Designing a minibinder against a bacterial nucleotidyltransferase domain

An arginine sits on a strand of our target, just past a pair of glycines and close to a helix that carries acidic and aromatic side chains. That is our site, on a bacterial protein containing a polymerase beta nucleotidyltransferase domain. Every structure and outcome here is a model's prediction, plausible but untested by experiment.

Here is the target: MTAKAYRLEPSLIDAIMRVLAADPRVVFAYLYGSMQTEGHGRDVDIAVYPVDHVDGNLVALDLKIALYHETGMPADVFDVRPIREVLASGDIFGLLYLKKVLEGGRLLVDKDPEVLAAFLERYGFRYRECAGMIQEVLA

And here is the starting minibinder, 84 residues long: MKKITKKVNPEELEKLVKILRKNALISEEVIEELKEGAKKGEVTVRATKMKKGVVSTYRVGKNSYSTLLFLDPEETEEYFKILQ

Folding the sequences together gives this model.
């Protein structure tokens, strides 16, 4: 199966932002991965922070479908991941994942700056606690 | 909660970049985009004082990047002074 590559055109960014903005369950979201860092790729990686008390996986599925309808790109091109719970586990692989999202990722929507700020503060402290271990894993 | 927003020039951005490289988790690719944007007058910085540091959002054109800076109180004051 030959994988199709997509380019990050302004119309694609605008469509993604519209879908994320329209969903009331989305608090903030990031574009990351090769689409963000290189402007092209086979996948569109989106990290989504949902409101509390919703099924984040259902939100992700609904967003992939809405993105298909908005863009015409197949839903499975969009890799949408809920990130509300990633810090709760204390898992170093979750910290490595969020490092990828936050270090070079583009903030697509921010509906509640205080929630975003609190999340970044929690991530930063967890990162500092684990920094030696993170650097050894990446080395 | 202290908050400030400012459009920054290249000289101000160079001062901010020194602080970012030392105290924040941010890629060199993002830093280079910010430096190029500041030459065009396209960089706006929002800073929010937190309990132990500063959360800062850098907007360059239509792109936004947020990071936590691990700053003590003196470094925090210096950071906000650049943004006055």

Each step mutates the working design, the best binder we have so far, and is judged against it.

Step 1. We begin with K3E+V30N+F70M. The binder's Lys3 grazes target Glu114, Val30 rests on target Gly104, and Phe70 lies against target Gly124 and Arg128. This variant is predicted to engage the target far less tightly than the working design, which we keep. The model cannot place it with confidence. An acid near Glu114 or a polar group against Gly104 could be responsible, but we cannot separate the effects.

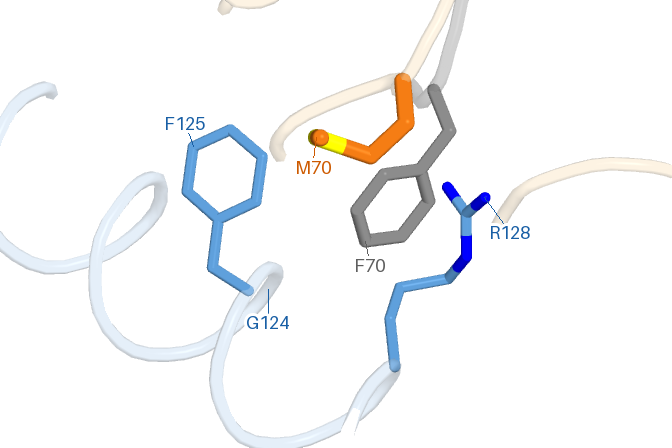
F70M near target Gly124, Phe125 and Arg128, with the variant laid onto the earlier design's pose; old side chains are gray, new ones orange and target residues blue. Throughout, dashed lines are the polar contacts of just the one model drawn; the text follows the consensus of the predictions, so the two can differ.

Step 2. N63E+S64W+Y65L rewrites part of the binder's fourth strand. Asn63 hydrogen-bonds to target Arg106, Ser64 pairs backbones with target Leu107, and Tyr65 hydrogen-bonds to target Gln36 while covering Gly105 and Arg106. The computed result is a large loss in affinity, and we set it aside. No reliable pose emerges. Tryptophan may crowd the paired strands, and leucine cannot make the tyrosine's hydrogen bond.

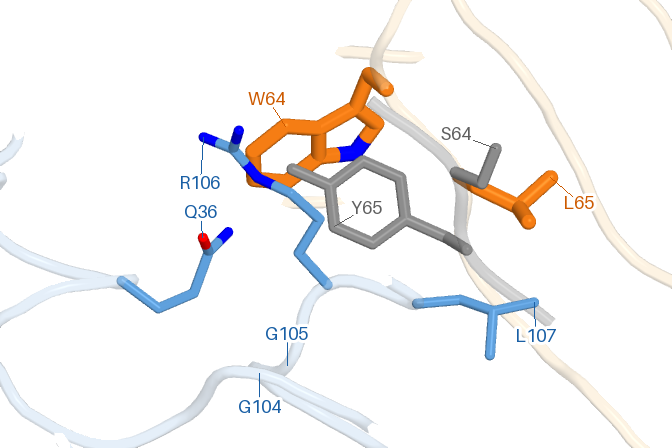
Y65L and S64W beside target Gln36, Gly105, Arg106 and Leu107.

Step 3. Next comes R46I+M50Y+S64I. On the binder's second strand, Arg46 forms a salt bridge with target Asp110, and Met50 lies on target Ala117 and Glu121; Ser64 again faces Leu107. After these mutations the predicted affinity is much lower, so the starting design stands. The binding mode is again uncertain. Isoleucine cannot form the salt bridge, and added bulk at 50 or 64 may fit poorly.

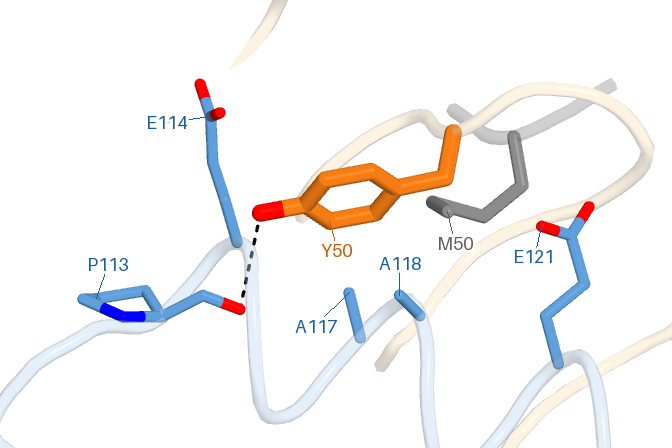
M50Y with target Glu114, Ala117, Ala118 and Glu121.

Step 4. M50A, on its own, shortens the side chain resting on target Ala117 and Glu121. It seems to be unfavorable to binding in the model, and we leave it behind. Alanine only brushes Glu121, and the binder's Leu68 shifts from target Gly124 to Leu120. The methionine's reach toward this helix was probably useful.

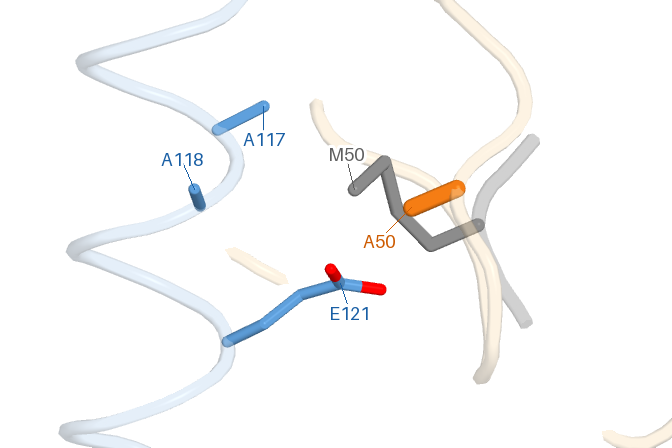
M50A opposite target Ala117, Ala118 and Glu121.

Step 5. Now take E29D+M50R+S64A. Glu29, in the binder's second helix, has no lasting contact; Met50 meets target Ala117 and Glu121, and Ser64 meets target Leu107. This binder is predicted to engage the target more tightly, and it becomes the working design. Arg50 forms salt bridges with target Glu114 and Glu121, Ala64 preserves the backbone pairing, and Asp29 skims target Thr37. A long, positive side chain between glutamates is an appealing explanation, though nothing isolates it.

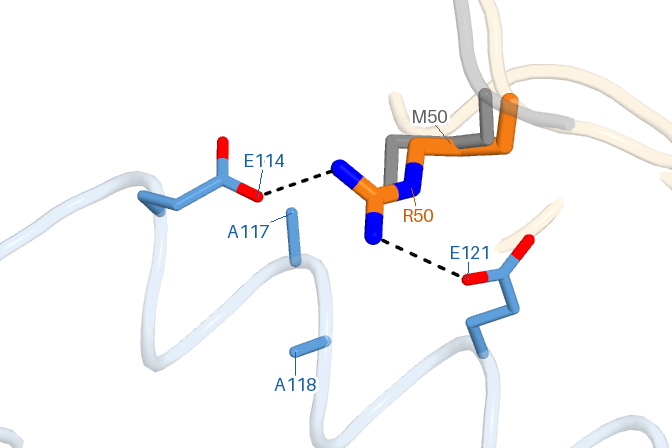
M50R among target Glu114, Ala117, Ala118 and Glu121.

Step 6. Y65E replaces just the tyrosine that hydrogen-bonds to target Gln36 and lies over Gly105 and Arg106. Here the model gives a large loss in affinity, and we keep the tyrosine. No dependable pose remains. Glutamate might look like a natural partner for Arg106, but charge apparently cannot substitute for a broad ring tipped with a hydroxyl.

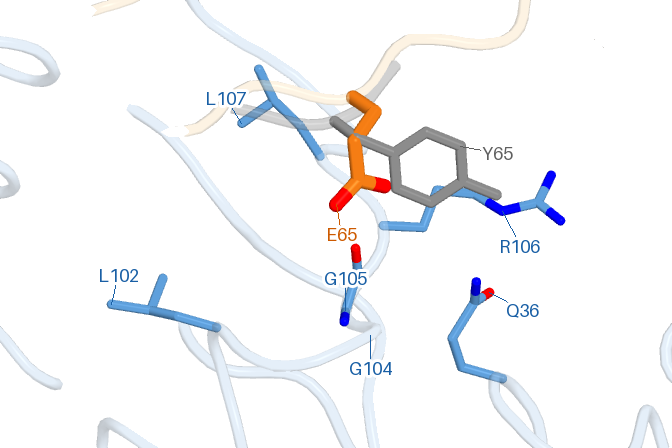
Y65E with target Gln36, Gly105, Arg106 and Leu107.

Step 7. L68F lies farther along the binder's fourth strand, where the leucine now makes only glancing contact with target Leu120, Glu121 and Gly124. After this mutation the predicted affinity is higher, and we carry it forward. Phe68 settles against Leu120 and Glu121, and the binder's Phe70 picks up target Phe125. The larger ring likely fills space that leucine left open.

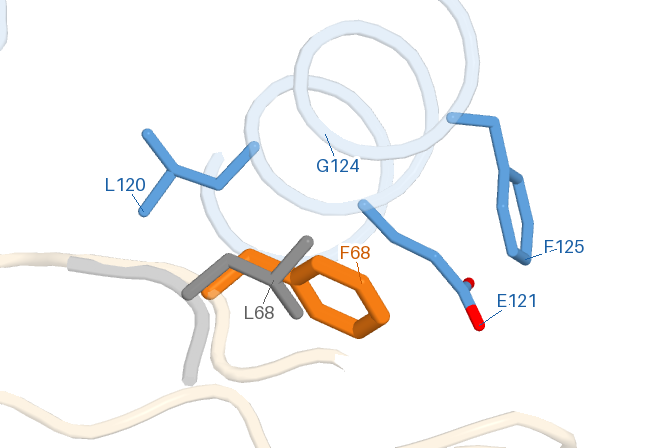
L68F facing target Leu120, Glu121, Gly124 and Phe125.

Step 8. In D29Y+R46K+K52R, the binder's Asp29 starts with no steady partner, Arg46 has its salt bridge to target Asp110, and Lys52, in a loop, leans on target Phe125. The combination seems favorable to binding in the model, so we adopt it. Tyr29 meets target Thr37 and hydrogen-bonds to the backbone of Gln36, while Arg52 stays on Phe125. Lys46 gives up the salt bridge and just reaches target Pro113, so that bridge looks dispensable. The tyrosine's new contacts may account for the gain.

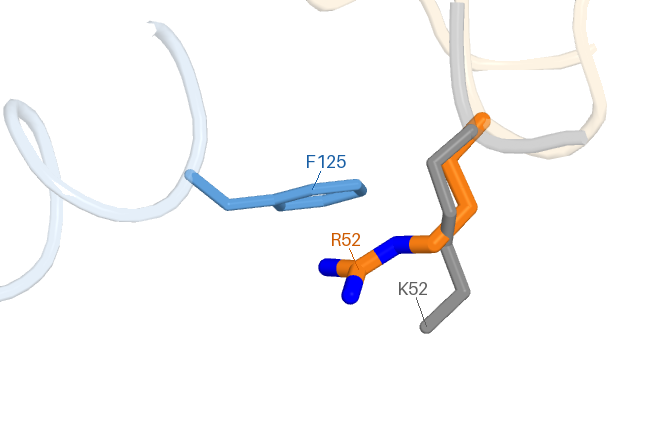
K52R next to target Phe125.

Step 9. We turn to K2M+L16I+T48I+F70P. The binder's Lys2, Leu16 and Thr48 make no steady contact, while Phe70, in a loop, touches target Gly124, Phe125 and Arg128. This variant is predicted to bind more tightly and takes over as the working design. Ile48, on the second strand, now rests on target Pro113; Pro70 retains only Arg128, and Met2 and Ile16 remain uninvolved. Elsewhere, Arg50 gains target Ala118, Phe68 gains Phe125, and Arg52 makes a backbone hydrogen bond to Glu121. The binder may sit more snugly along the helix, but no single mutation can claim the credit.

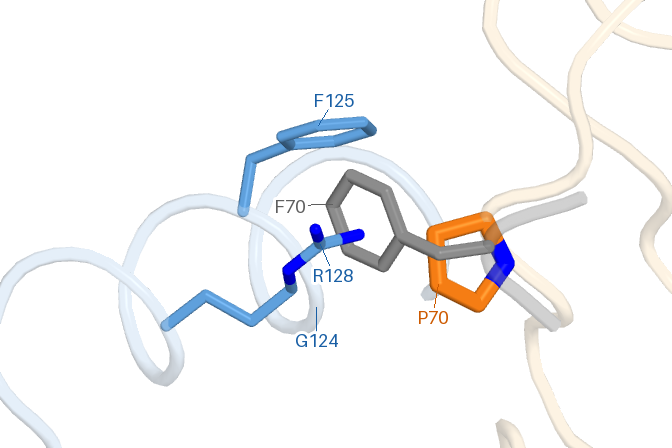
F70P alongside target Gly124, Phe125 and Arg128.

Step 10. Consider L25Y+Y65H+S66R+T67M. The binder's Leu25, in a loop, touches target Tyr127, and Tyr65 holds its place by target Gln36, Gly105 and Arg106. Ser66 and Thr67 both graze target Leu120, with Ser66 also near Leu102, Leu107 and Leu116. The computed outcome is a steep loss in affinity, and we discard the variant. Its placement is unresolved. Histidine may be too short to replace Tyr65, and arginine may be unwelcome among those leucines.

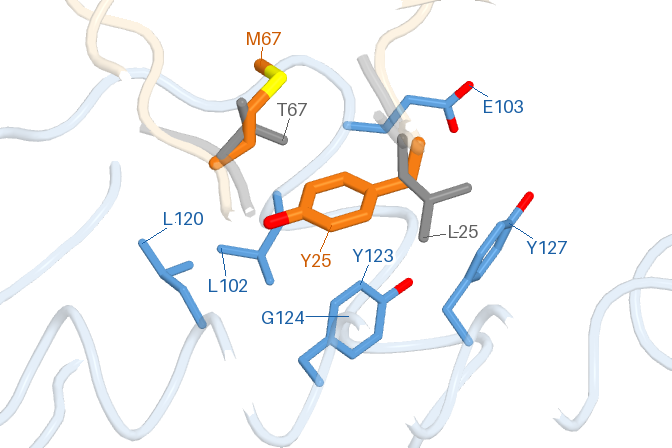
L25Y and T67M with target Leu120, Tyr123, Gly124 and Tyr127.

Step 11. Next is R50V+K51I+T57V+P70E. The binder's Arg50 lies on target Ala117 and Ala118 and forms a salt bridge with Glu121. Lys51 brushes that glutamate, Thr57 brushes target Leu107, and Pro70 touches target Arg128. Afterward the predicted affinity is about the same, and the working design stays. Val50 still touches Glu121, Ile51 makes a backbone hydrogen bond to it, Val57 presses on Leu107, and Glu70 forms a salt bridge with Arg128. These gains may offset the losses, which include the arginine's salt bridge and Phe68's contact with target Phe125.

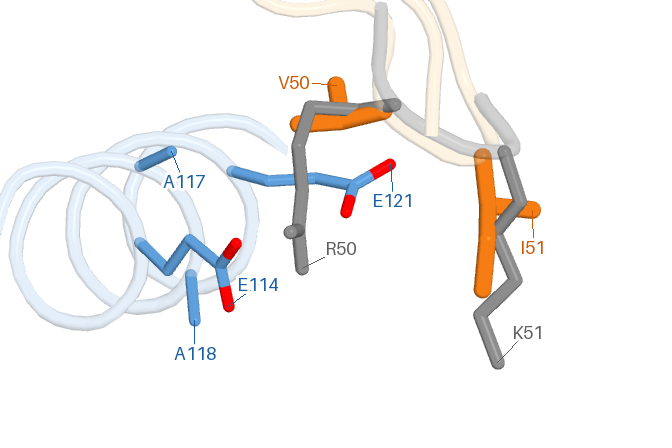
R50V and K51I near target Glu114, Ala117, Ala118 and Glu121.

Step 12. R50Y+Y65T+S66L changes the arginine at target Glu121, the tyrosine at target Gln36 and Arg106, and the serine beside the target's leucines. In the model this seems strongly unfavorable to binding, and we drop it. No convincing complex forms. Every replacement of Tyr65 so far has gone this way, but so has the earlier variant with tyrosine at 50, so either could contribute.

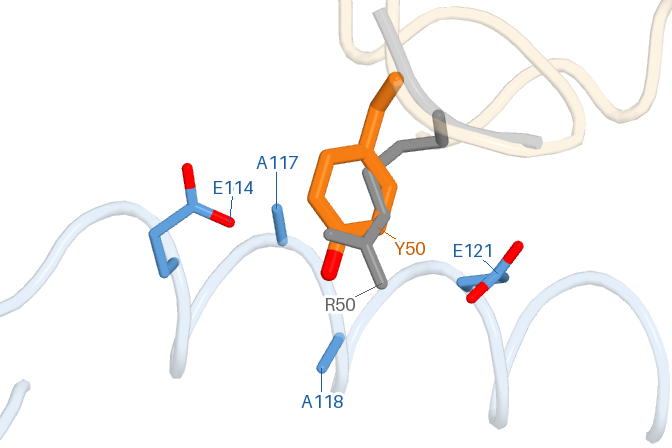
R50Y opposite target Glu114, Ala117, Ala118 and Glu121.

Step 13. Now L25I+R50S+R52Q. The binder's Leu25 sits on target Tyr127, Arg50 pairs with target Glu121, and Arg52 lies on target Phe125 while making a backbone hydrogen bond to Glu121. This binder is expected to hold the target less tightly, and we do not keep it. Ile25 adds target Tyr123, but Ser50 offers only a hydrogen bond to Glu121, and Gln52 keeps the backbone bond while leaving Phe125. The binder also loses its contacts with target Pro113 and Glu114. Removing both arginines probably loosens its grip on this acidic helix.

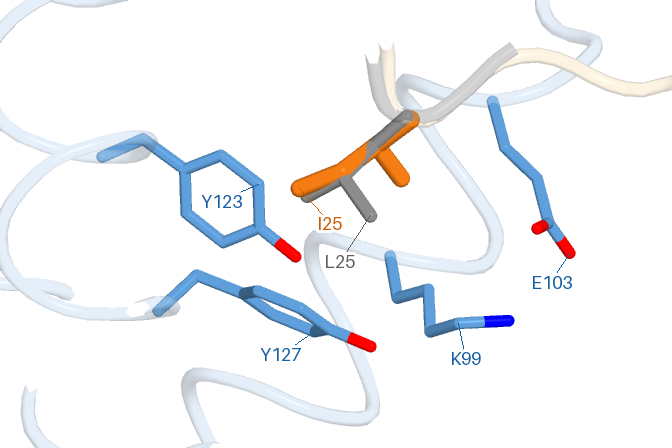
L25I beside target Glu103, Tyr123 and Tyr127.

Step 14. We try K3Y+S27M+V55W. The binder's Lys3 now has a salt bridge to target Glu114, Ser27 hydrogen-bonds to the backbone of target Glu103, and Val55, on the third strand, sits against target Ala117 and Leu120. The model returns a large loss in affinity, leaving the working design unchanged. Tyr3 finds no partner, and Met27 keeps the backbone pairing but lacks the serine's additional hydrogen bond. Trp55 lies on target Pro113, Leu116 and Ala117, while Ile48 and Arg50 lose packing. The bulky ring may be displacing its neighbors.

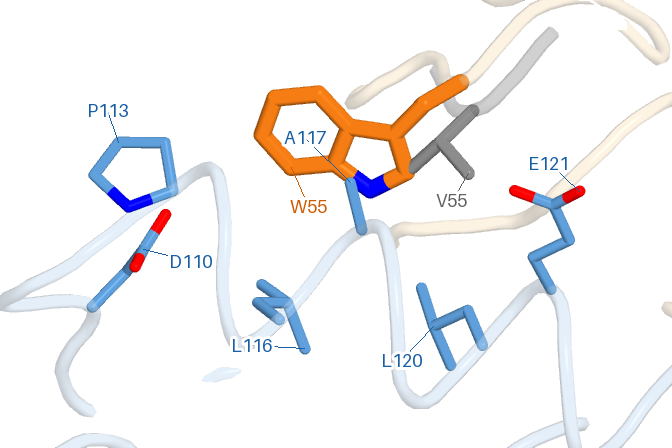
V55W among target Pro113, Leu116, Ala117 and Leu120.

Step 15. P70F, alone, restores the original residue where proline touches target Arg128. The predicted affinity is essentially the same, and we stay with proline. Phe70 regains target Gly124 and Phe125, yet the wider contact brings no clear benefit. This suggests a tolerant position, and that the gain in step 9 owed more to the other mutations.

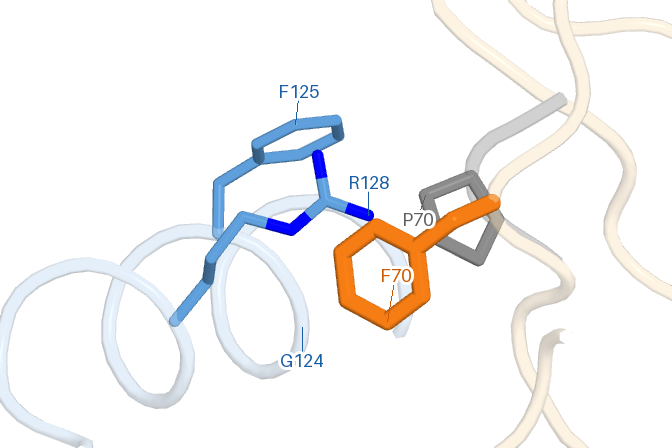
P70F with target Gly124, Phe125 and Arg128.

Step 16. Here we make S27L+A64V+F68W. The binder's Ser27 and Ala64 pair backbones with target Glu103 and Leu107, respectively, and Phe68 covers target Leu120, Glu121 and Phe125. The set seems unfavorable to binding in the model, and we pass it over. Both backbone pairings survive, and Trp68 extends to target Gly124 and Arg128. However, Ser27's additional hydrogen bond disappears, as do contacts with target Gly104, Pro113 and Glu114. The larger side chains may shift the binder out of its seat.

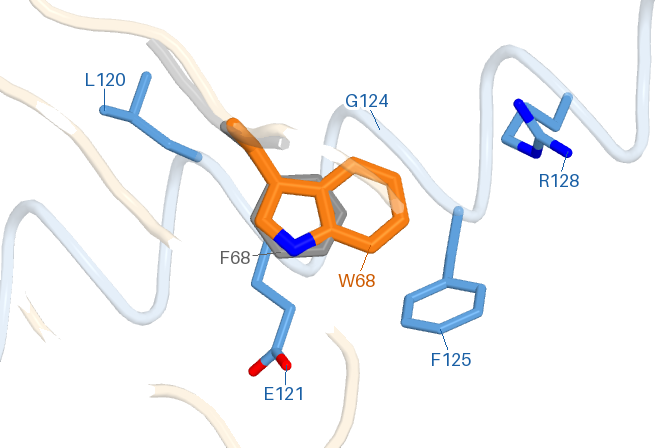
F68W facing target Leu120, Glu121, Gly124, Phe125 and Arg128.

The best design overall is the one from step 9, which also carries the mutations adopted in steps 5, 7 and 8. It is predicted to bind far better than the start, with a confidently modelled interface.

Its sequence is: MMKITKKVNPEELEKIVKILRKNALISEYVIEELKEGAKKGEVTVKAIKRKRGVVSTYRVGKNAYSTFLPLDPEETEEYFKILQ

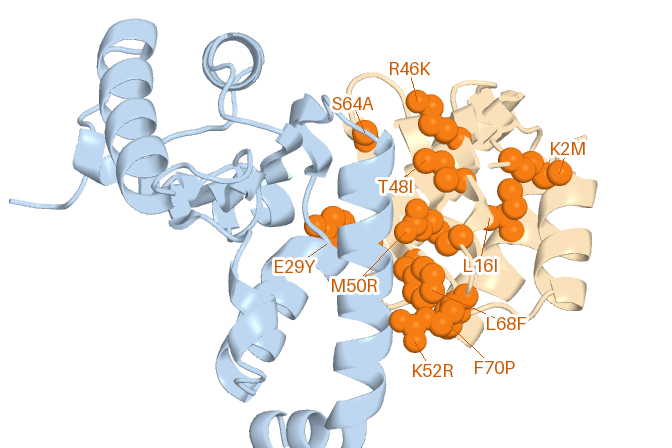
The whole final complex, with the target pale blue, the binder pale orange and side chains that differ from the start as orange spheres.

So what does this target want? The predictions favor a binder that pairs backbones with target Glu103 and Leu107 through small residues, serine at 27 and alanine at 64. Beside these they favor Tyr65, lying over target Gly105 and Arg106 and hydrogen-bonding to Gln36. The binder's Asn63 also holds Arg106, and Tyr29 and Val30 cover target Gly104.

Along the target's helix, the predictions favor phenylalanine at binder position 68, against Leu120, Glu121 and Phe125. The best design adds modest hydrophobic side chains, Ile48 on target Pro113 and Val55 on Ala117 and Leu120. It also offers positive ones: Lys3 for target Glu114, Arg50 for Glu121 and Arg52 over Phe125. Valine can serve at 50 alongside other mutations, and position 70 is forgiving.

The predictions argue against replacing Tyr65 or cutting position 50 down to alanine. With less certainty, since those mutations came in groups, they discourage bulk at 27, 55 and 64, tyrosine or serine at 50, and tryptophan at 68. What they favor is a side chain that fills its space while leaving its neighbors' contacts intact.